# Designing a minibinder against a RelE/StbE family toxin

The target, a bacterial type II toxin-antitoxin mRNA interferase: MIKISWDQGFKRVYRKKVKNDDELKSRFWGAVEMFAKDPFQSRLRTHKLTGKLDGLWAFSVSYDCRVIFKFLSKKEILLIDIGGHDEVY

The starting binder, 86 residues long: SKREAMAALPALGDLVFDTLGELSKAVRRAAAEASGEEVDEEEEEDVAEARLPPPLQALVSQVDETLKSMINSSLERVAEVERLEQ

This is the structural model for those sequences.
């Protein structure tokens, strides 16, 4: 399974956007659980980012909400940001 | 059930992402009061943690690592429960 870590910026974003939104919180942890088992499941749409976010990756939490992360190793990631299309691109 | 195993993750997330930050600020306030220093009430959690005395910084770091371990252990438990229920 993939090990999940996070940076301080992610802690702030989670507290602001996720903690008090029960639906988003539920979808987030569901997506993380799926990712930890198999990061490239088609449902997650996991993909490498380009341009301004080059070197980072994304997976989907919901229709218009994505988590931005990077790999620390083949089996560990660092969560960086969460938000909608316009908020994380 | 998977639903029950998944239920721990939101609570652990709240501890990691909210409660530990508030704890760091409270400890720094108490330390400042004990030494007669002023406290900046608008201080961010990561700044407050960095300004703690080194022994307290180490303690906060140990708690953070423990919570990370607990979250990853909970994810493994969810996967195992799902496998057993199939």

The target site combines aromatic residues (Trp6, Phe10, Tyr14, Trp29) with a basic stretch (Lys11, Arg12, Arg15, Lys19) and the acidic Glu33. All structures and binding effects here come from computer modelling, and none is measured.

## Trial 1: p.Pro10Ile/p.Val16Ile/p.Val78Met

Problem: In binder helix 1, Pro10 touches target Lys25 and Trp29, and Val16 touches target Trp6. Val78, in helix 3, meets target Glu33. What do larger hydrophobic residues do?

Solution: They are predicted to be harmless. Each keeps its partners, and the starting sequence remains the working design.

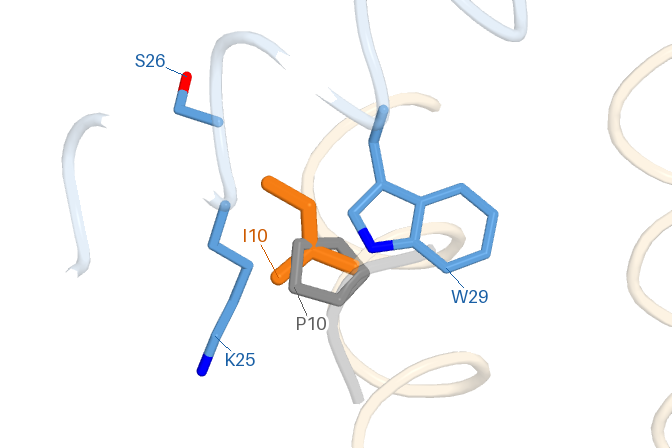
The p.Pro10Ile site, with the old side chain gray, the new orange, and target Lys25, Ser26 and Trp29 blue. Only one of the repeated predictions is pictured each time, with dashes for its possible hydrogen bonds; a bond that most other predictions lack is treated as absent in the text.

## Trial 2: p.Phe17Asp/p.Asp18Gln/p.Asp46Asn

Problem: Binder Phe17, in helix 1, nestles among target Trp6, Phe10, Lys11, Tyr14 and Trp29. Binder Asp18 and Asp46 (helix 2) form salt bridges with target Lys19 and Arg12, respectively. What follows from replacing all three?

Solution: This is expected to reduce affinity greatly, and no reliable pose emerges. Lost aromatic packing and lost salt bridges may both contribute.

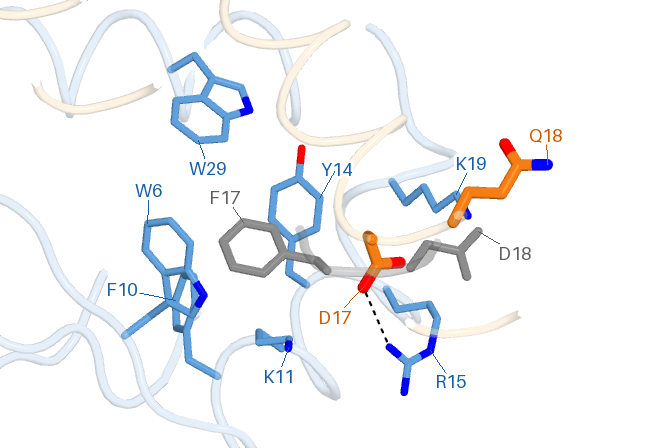
Mutations p.Phe17Asp/p.Asp18Gln beside target Trp6, Tyr14 and Lys19.

## Trial 3: p.Met6Phe

Problem: Binder Met6, in helix 1, lies against target Trp29 and Glu33. How does a ring fare?

Solution: Predicted affinity holds steady. Phenylalanine keeps target Trp29 and trades Glu33 for Gly30, apparently an even exchange.

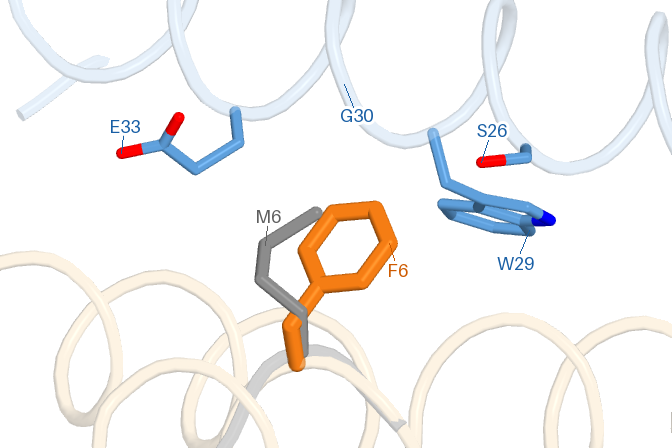
Mutation p.Met6Phe beside target Trp29, Gly30 and Glu33.

## Trial 4: p.Pro10Ile/p.Glu45Gly/p.Ala79Asp

Problem: Binder Pro10 touches target Lys25 and Trp29, Glu45 (helix 2) pairs with target Arg15, and Ala79 (helix 3) meets target Met1 and Lys37. Does changing them matter?

Solution: The set is predicted to be harmless. Positions 10 and 79 keep their partners. Gly45 loses the salt bridge, but binder Glu44 takes over target Arg15, perhaps compensating.

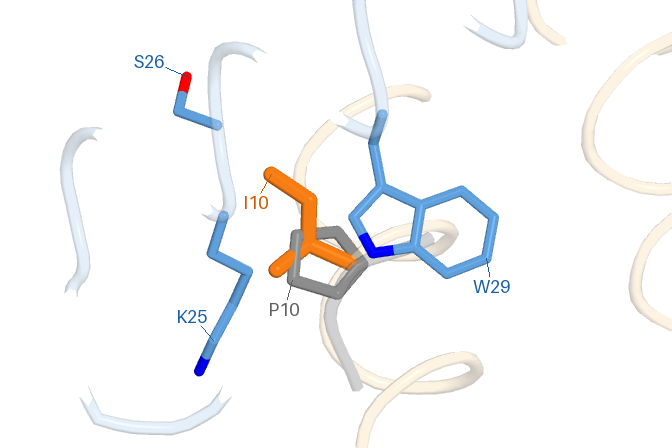
Mutation p.Pro10Ile near target Lys25 and Trp29.

## Trial 5: p.Leu9Val

Problem: Binder Leu9, in helix 1, rests on target Trp29. What if it is shortened?

Solution: Little change in affinity is expected. Valine still reaches the same ring, which seems sufficient.

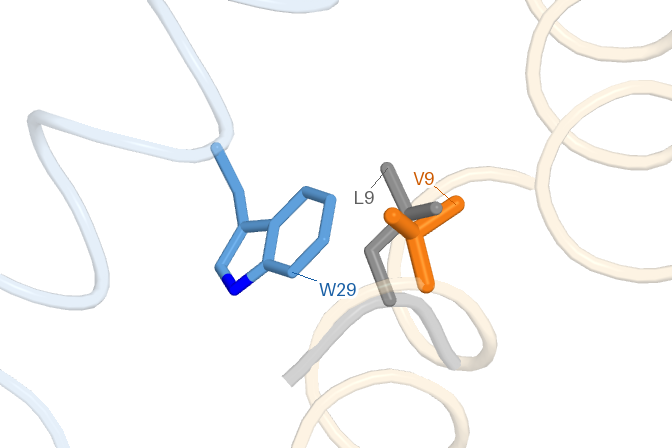
Mutation p.Leu9Val against target Trp29.

## Trial 6: p.Met6Gln/p.Phe17Ile

Problem: Binder Met6 touches target Trp29 and Glu33, while binder Phe17 sits in the aromatic cluster. What happens when one turns polar and the other aliphatic?

Solution: The pair is predicted to be harmful. Gln6 hydrogen-bonds to target Glu33, and Ile17 touches only target Tyr14. Both leave target Trp29, a possible cause, though their effects cannot be separated.

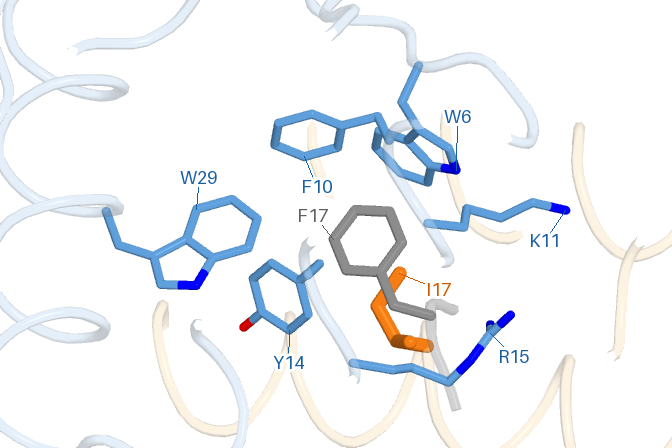
Mutation p.Phe17Ile among target Trp6, Tyr14 and Trp29.

## Trial 7: p.Phe17Val

Problem: Binder Phe17 contacts the target's aromatic cluster and Lys11. How does valine alone compare?

Solution: It is predicted to be harmless. Val17 touches target Trp6, Lys11, Tyr14 and Arg15, suggesting that a smaller nonpolar residue can preserve enough packing.

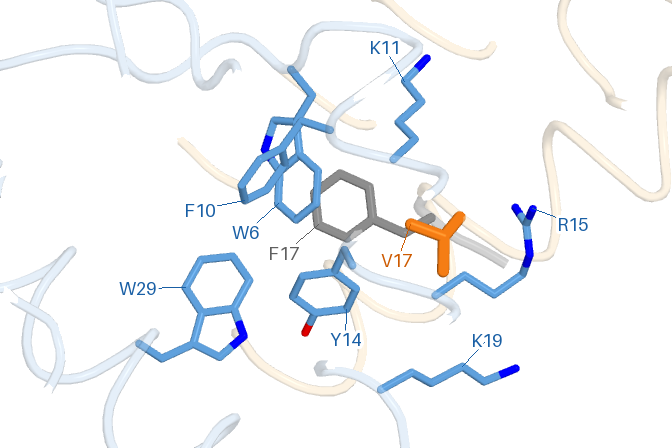
Mutation p.Phe17Val among target Trp6, Lys11, Tyr14 and Arg15.

## Trial 8: p.Leu75Phe

Problem: Binder Leu75, in helix 3, meets target Val32 and Glu33. What does more bulk do?

Solution: Affinity is expected to stay similar, although Phe75 also reaches target Ile4, Trp29 and Ala36. More contact need not mean improvement, and the working design is still the starting sequence.

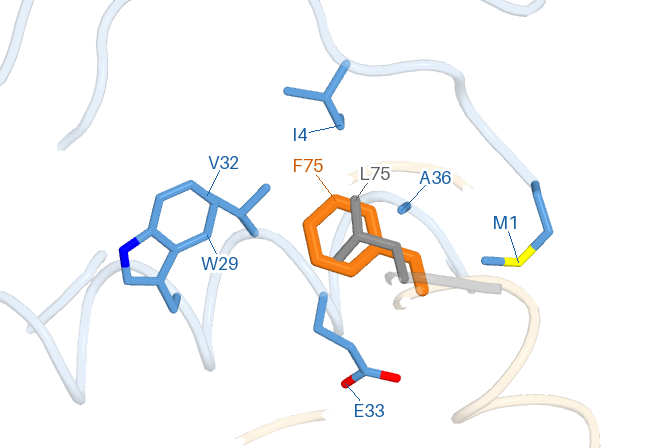
Mutation p.Leu75Phe near target Ile4, Trp29, Val32 and Ala36.

## Trial 9: p.Lys68Tyr

Problem: Binder Lys68, in helix 3, lies along target Ser5 and Trp6. What if a ring replaces the charge?

Solution: The mutation is expected to enhance affinity greatly and joins the working design. Tyr68 contacts target Trp6, binder Asp14 gains a hydrogen bond to target Tyr14, and binder Leu20 reaches target Lys11. Aromatic packing or these wider adjustments may contribute in this sequence context.

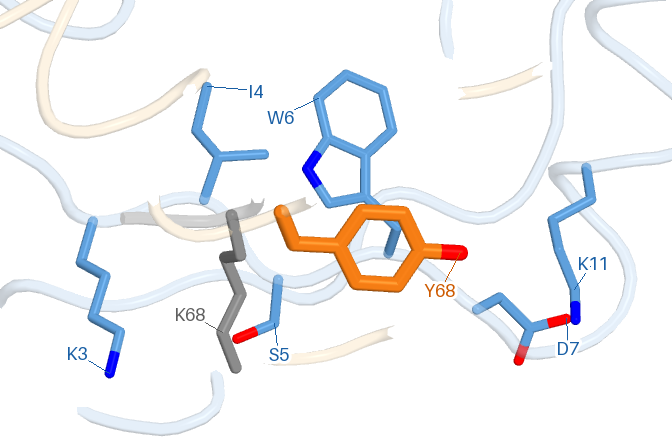
Mutation p.Lys68Tyr beside target Ser5 and Trp6.

## Trial 10: p.Phe17Trp

Problem: Binder Phe17 still occupies the target's aromatic cluster. How does a larger ring fare?

Solution: Tryptophan is predicted to be very harmful, leaving no dependable pose. Since valine is tolerated, excess bulk is a plausible cause.

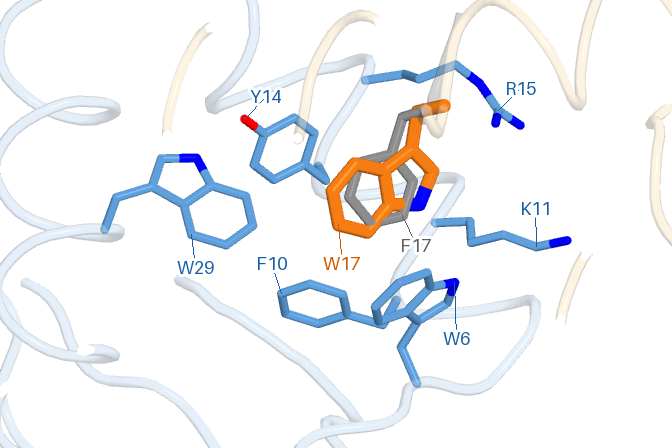
Mutation p.Phe17Trp among target Trp6, Phe10, Tyr14 and Trp29.

## Trial 11: p.Asp14Asn/p.Glu45Pro/p.Glu76Gly

Problem: Binder Asp14 (helix 1) engages target Tyr14 and Lys25, Glu45 pairs with target Arg15, and Glu76 (helix 3) touches target Met1. What if these acids go?

Solution: A large reduction in affinity is expected, and the binder's placement becomes uncertain. Beyond the lost charges, proline and glycine may destabilize their helices.

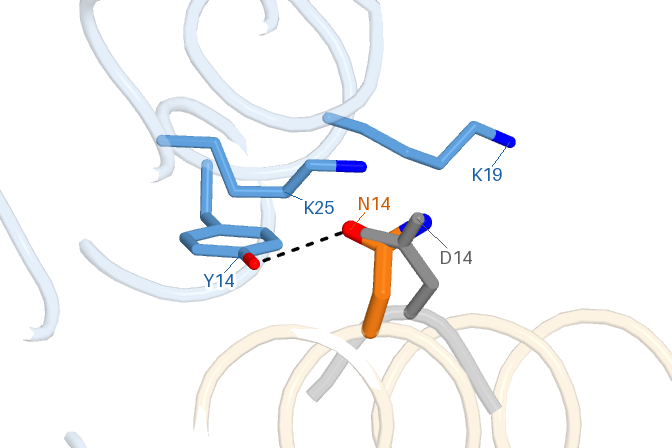
Mutation p.Asp14Asn near target Tyr14, Lys19 and Lys25.

## Trial 12: p.Met6Arg/p.Leu9Phe/p.Leu75Pro

Problem: Binder Met6 touches target Glu33, Leu9 meets target Trp29, and Leu75 rests on target Val32 and Glu33. What does this combination do?

Solution: It is predicted to be severely harmful, with no trustworthy pose. Proline may disrupt helix 3, but the other mutations could share the blame.

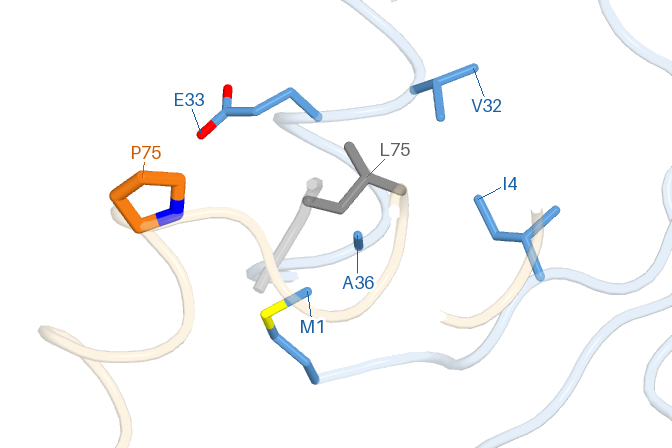
Mutation p.Leu75Pro, overlaid on the earlier design's pose, near target Val32 and Glu33.

## Trial 13: p.Ser35Ala/p.Glu44Asp/p.Met70Arg

Problem: Binder Glu44, in a loop, forms salt bridges with target Arg12 and Lys16. Binder Ser35 (helix 1) and Met70 (helix 3) make no lasting target contact. Does changing them matter?

Solution: Together they are predicted to be helpful and enter the working design. None of the new residues steadily touches the target, so any explanation is indirect. Binder Asp18 and Glu22 now pair with target Arg15, which may contribute.

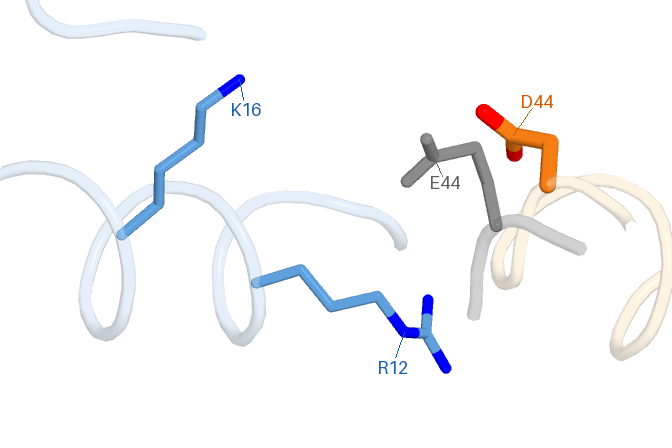
Mutation p.Glu44Asp with target Arg12 and Lys16.

## Trial 14: p.Phe17Glu/p.Leu20Thr

Problem: In binder helix 1, Phe17 contacts the aromatic cluster and Leu20 touches target Lys11. How do polar replacements fare?

Solution: They are expected to reduce affinity sharply. Glu17 pairs with target Arg15 but keeps only Tyr14 from the cluster, and binder Thr20 loses contact. A salt bridge probably cannot repay the lost hydrophobic packing.

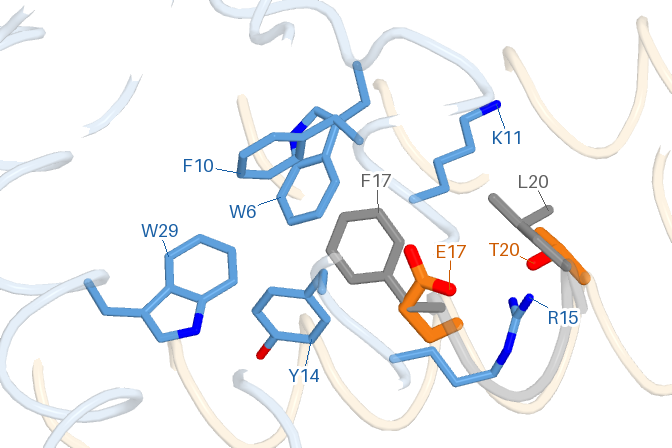
Mutations p.Phe17Glu/p.Leu20Thr near target Lys11, Tyr14 and Arg15.

## Trial 15: p.Gly21Tyr/p.Asp64Glu

Problem: Binder Gly21 (helix 1) only grazes target Lys11 and Arg15, while binder Asp64 (helix 3) pairs with target Lys11. What comes of enlarging both?

Solution: Affinity is expected to be enhanced, and the working design takes both. Tyr21 lies against target Arg12 and Arg15, while binder Glu64 keeps the salt bridge. Aromatic rings suit arginine's flat, charged group, but either mutation could be responsible.

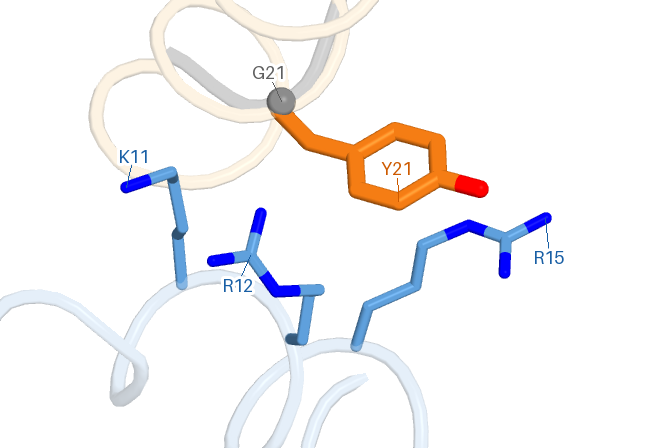
Mutation p.Gly21Tyr beside target Lys11, Arg12 and Arg15.

## Trial 16: p.Phe17Gln/p.Glu45Asp/p.Glu76Asn

Problem: Binder Phe17 sits in the cluster, Glu45 now pairs with target Arg12, and Glu76 touches target Met1. What do smaller, polar residues do?

Solution: The prediction is that they are very harmful, and no pose is convincing. A polar amide among the target's rings is a likely cause, though it is not tested alone.

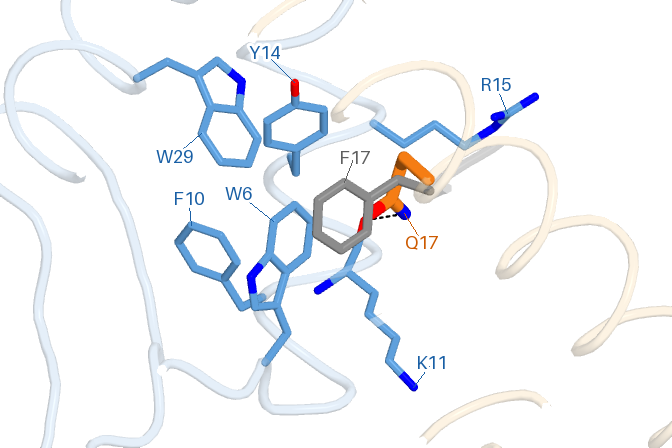
Mutation p.Phe17Gln among target Trp6, Phe10, Tyr14 and Trp29.

## Trial 17: p.Tyr68Lys

Problem: Binder Tyr68 rests on target Trp6. What happens if lysine returns?

Solution: The reversal is predicted to be harmless, and the working design keeps tyrosine. Lys68 touches target Ser5 and Trp6, and binder Val16 and Leu20 also reach that tryptophan, perhaps compensating. Tyrosine's earlier advantage seems to depend on the surrounding sequence.

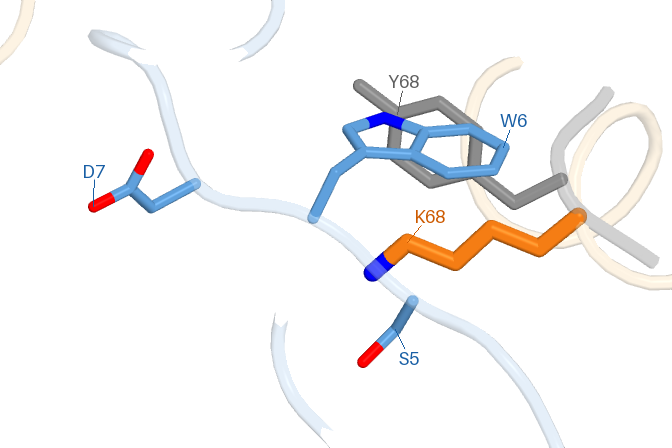
Mutation p.Tyr68Lys beside target Ser5, Trp6 and Asp7.

## The resulting design

The best design carries p.Gly21Tyr/p.Ser35Ala/p.Glu44Asp/p.Asp64Glu/p.Lys68Tyr/p.Met70Arg, together expected to enhance affinity greatly over the start.

Its sequence: SKREAMAALPALGDLVFDTLYELSKAVRRAAAEAAGEEVDEEEDEDVAEARLPPPLQALVSQVEETLYSRINSSLERVAEVERLEQ

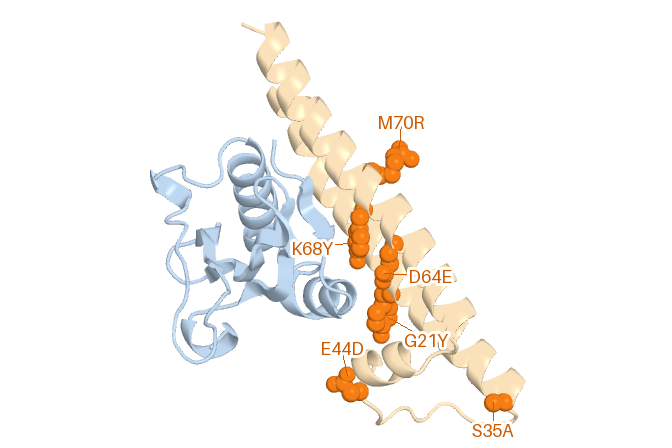
The final complex, with the target pale blue, the binder pale orange and side chains that differ from the start as orange spheres.

## What does this target want from a binder?

The predictions favor nonpolar packing on the target's aromatic cluster, centred on binder position 17. Phenylalanine suits it, and valine is tolerated in the starting sequence. Binder Leu9, Pro10 and Ile71 cover target Trp29. Binder Tyr68 covers target Trp6, although lysine serves about as well in the final context.

Along the target's basic residues, the favored design places acids at binder positions 14, 18, 45, 46, 49 and 64, with Tyr21 against the arginines. Extra hydrophobic bulk at binder positions 6, 10, 16, 75 and 78 brings no predicted gain.

The predictions argue against tryptophan at position 17. With less certainty, because these mutations come in combinations, they also disfavor polar or acidic residues there and proline within the binder's helices.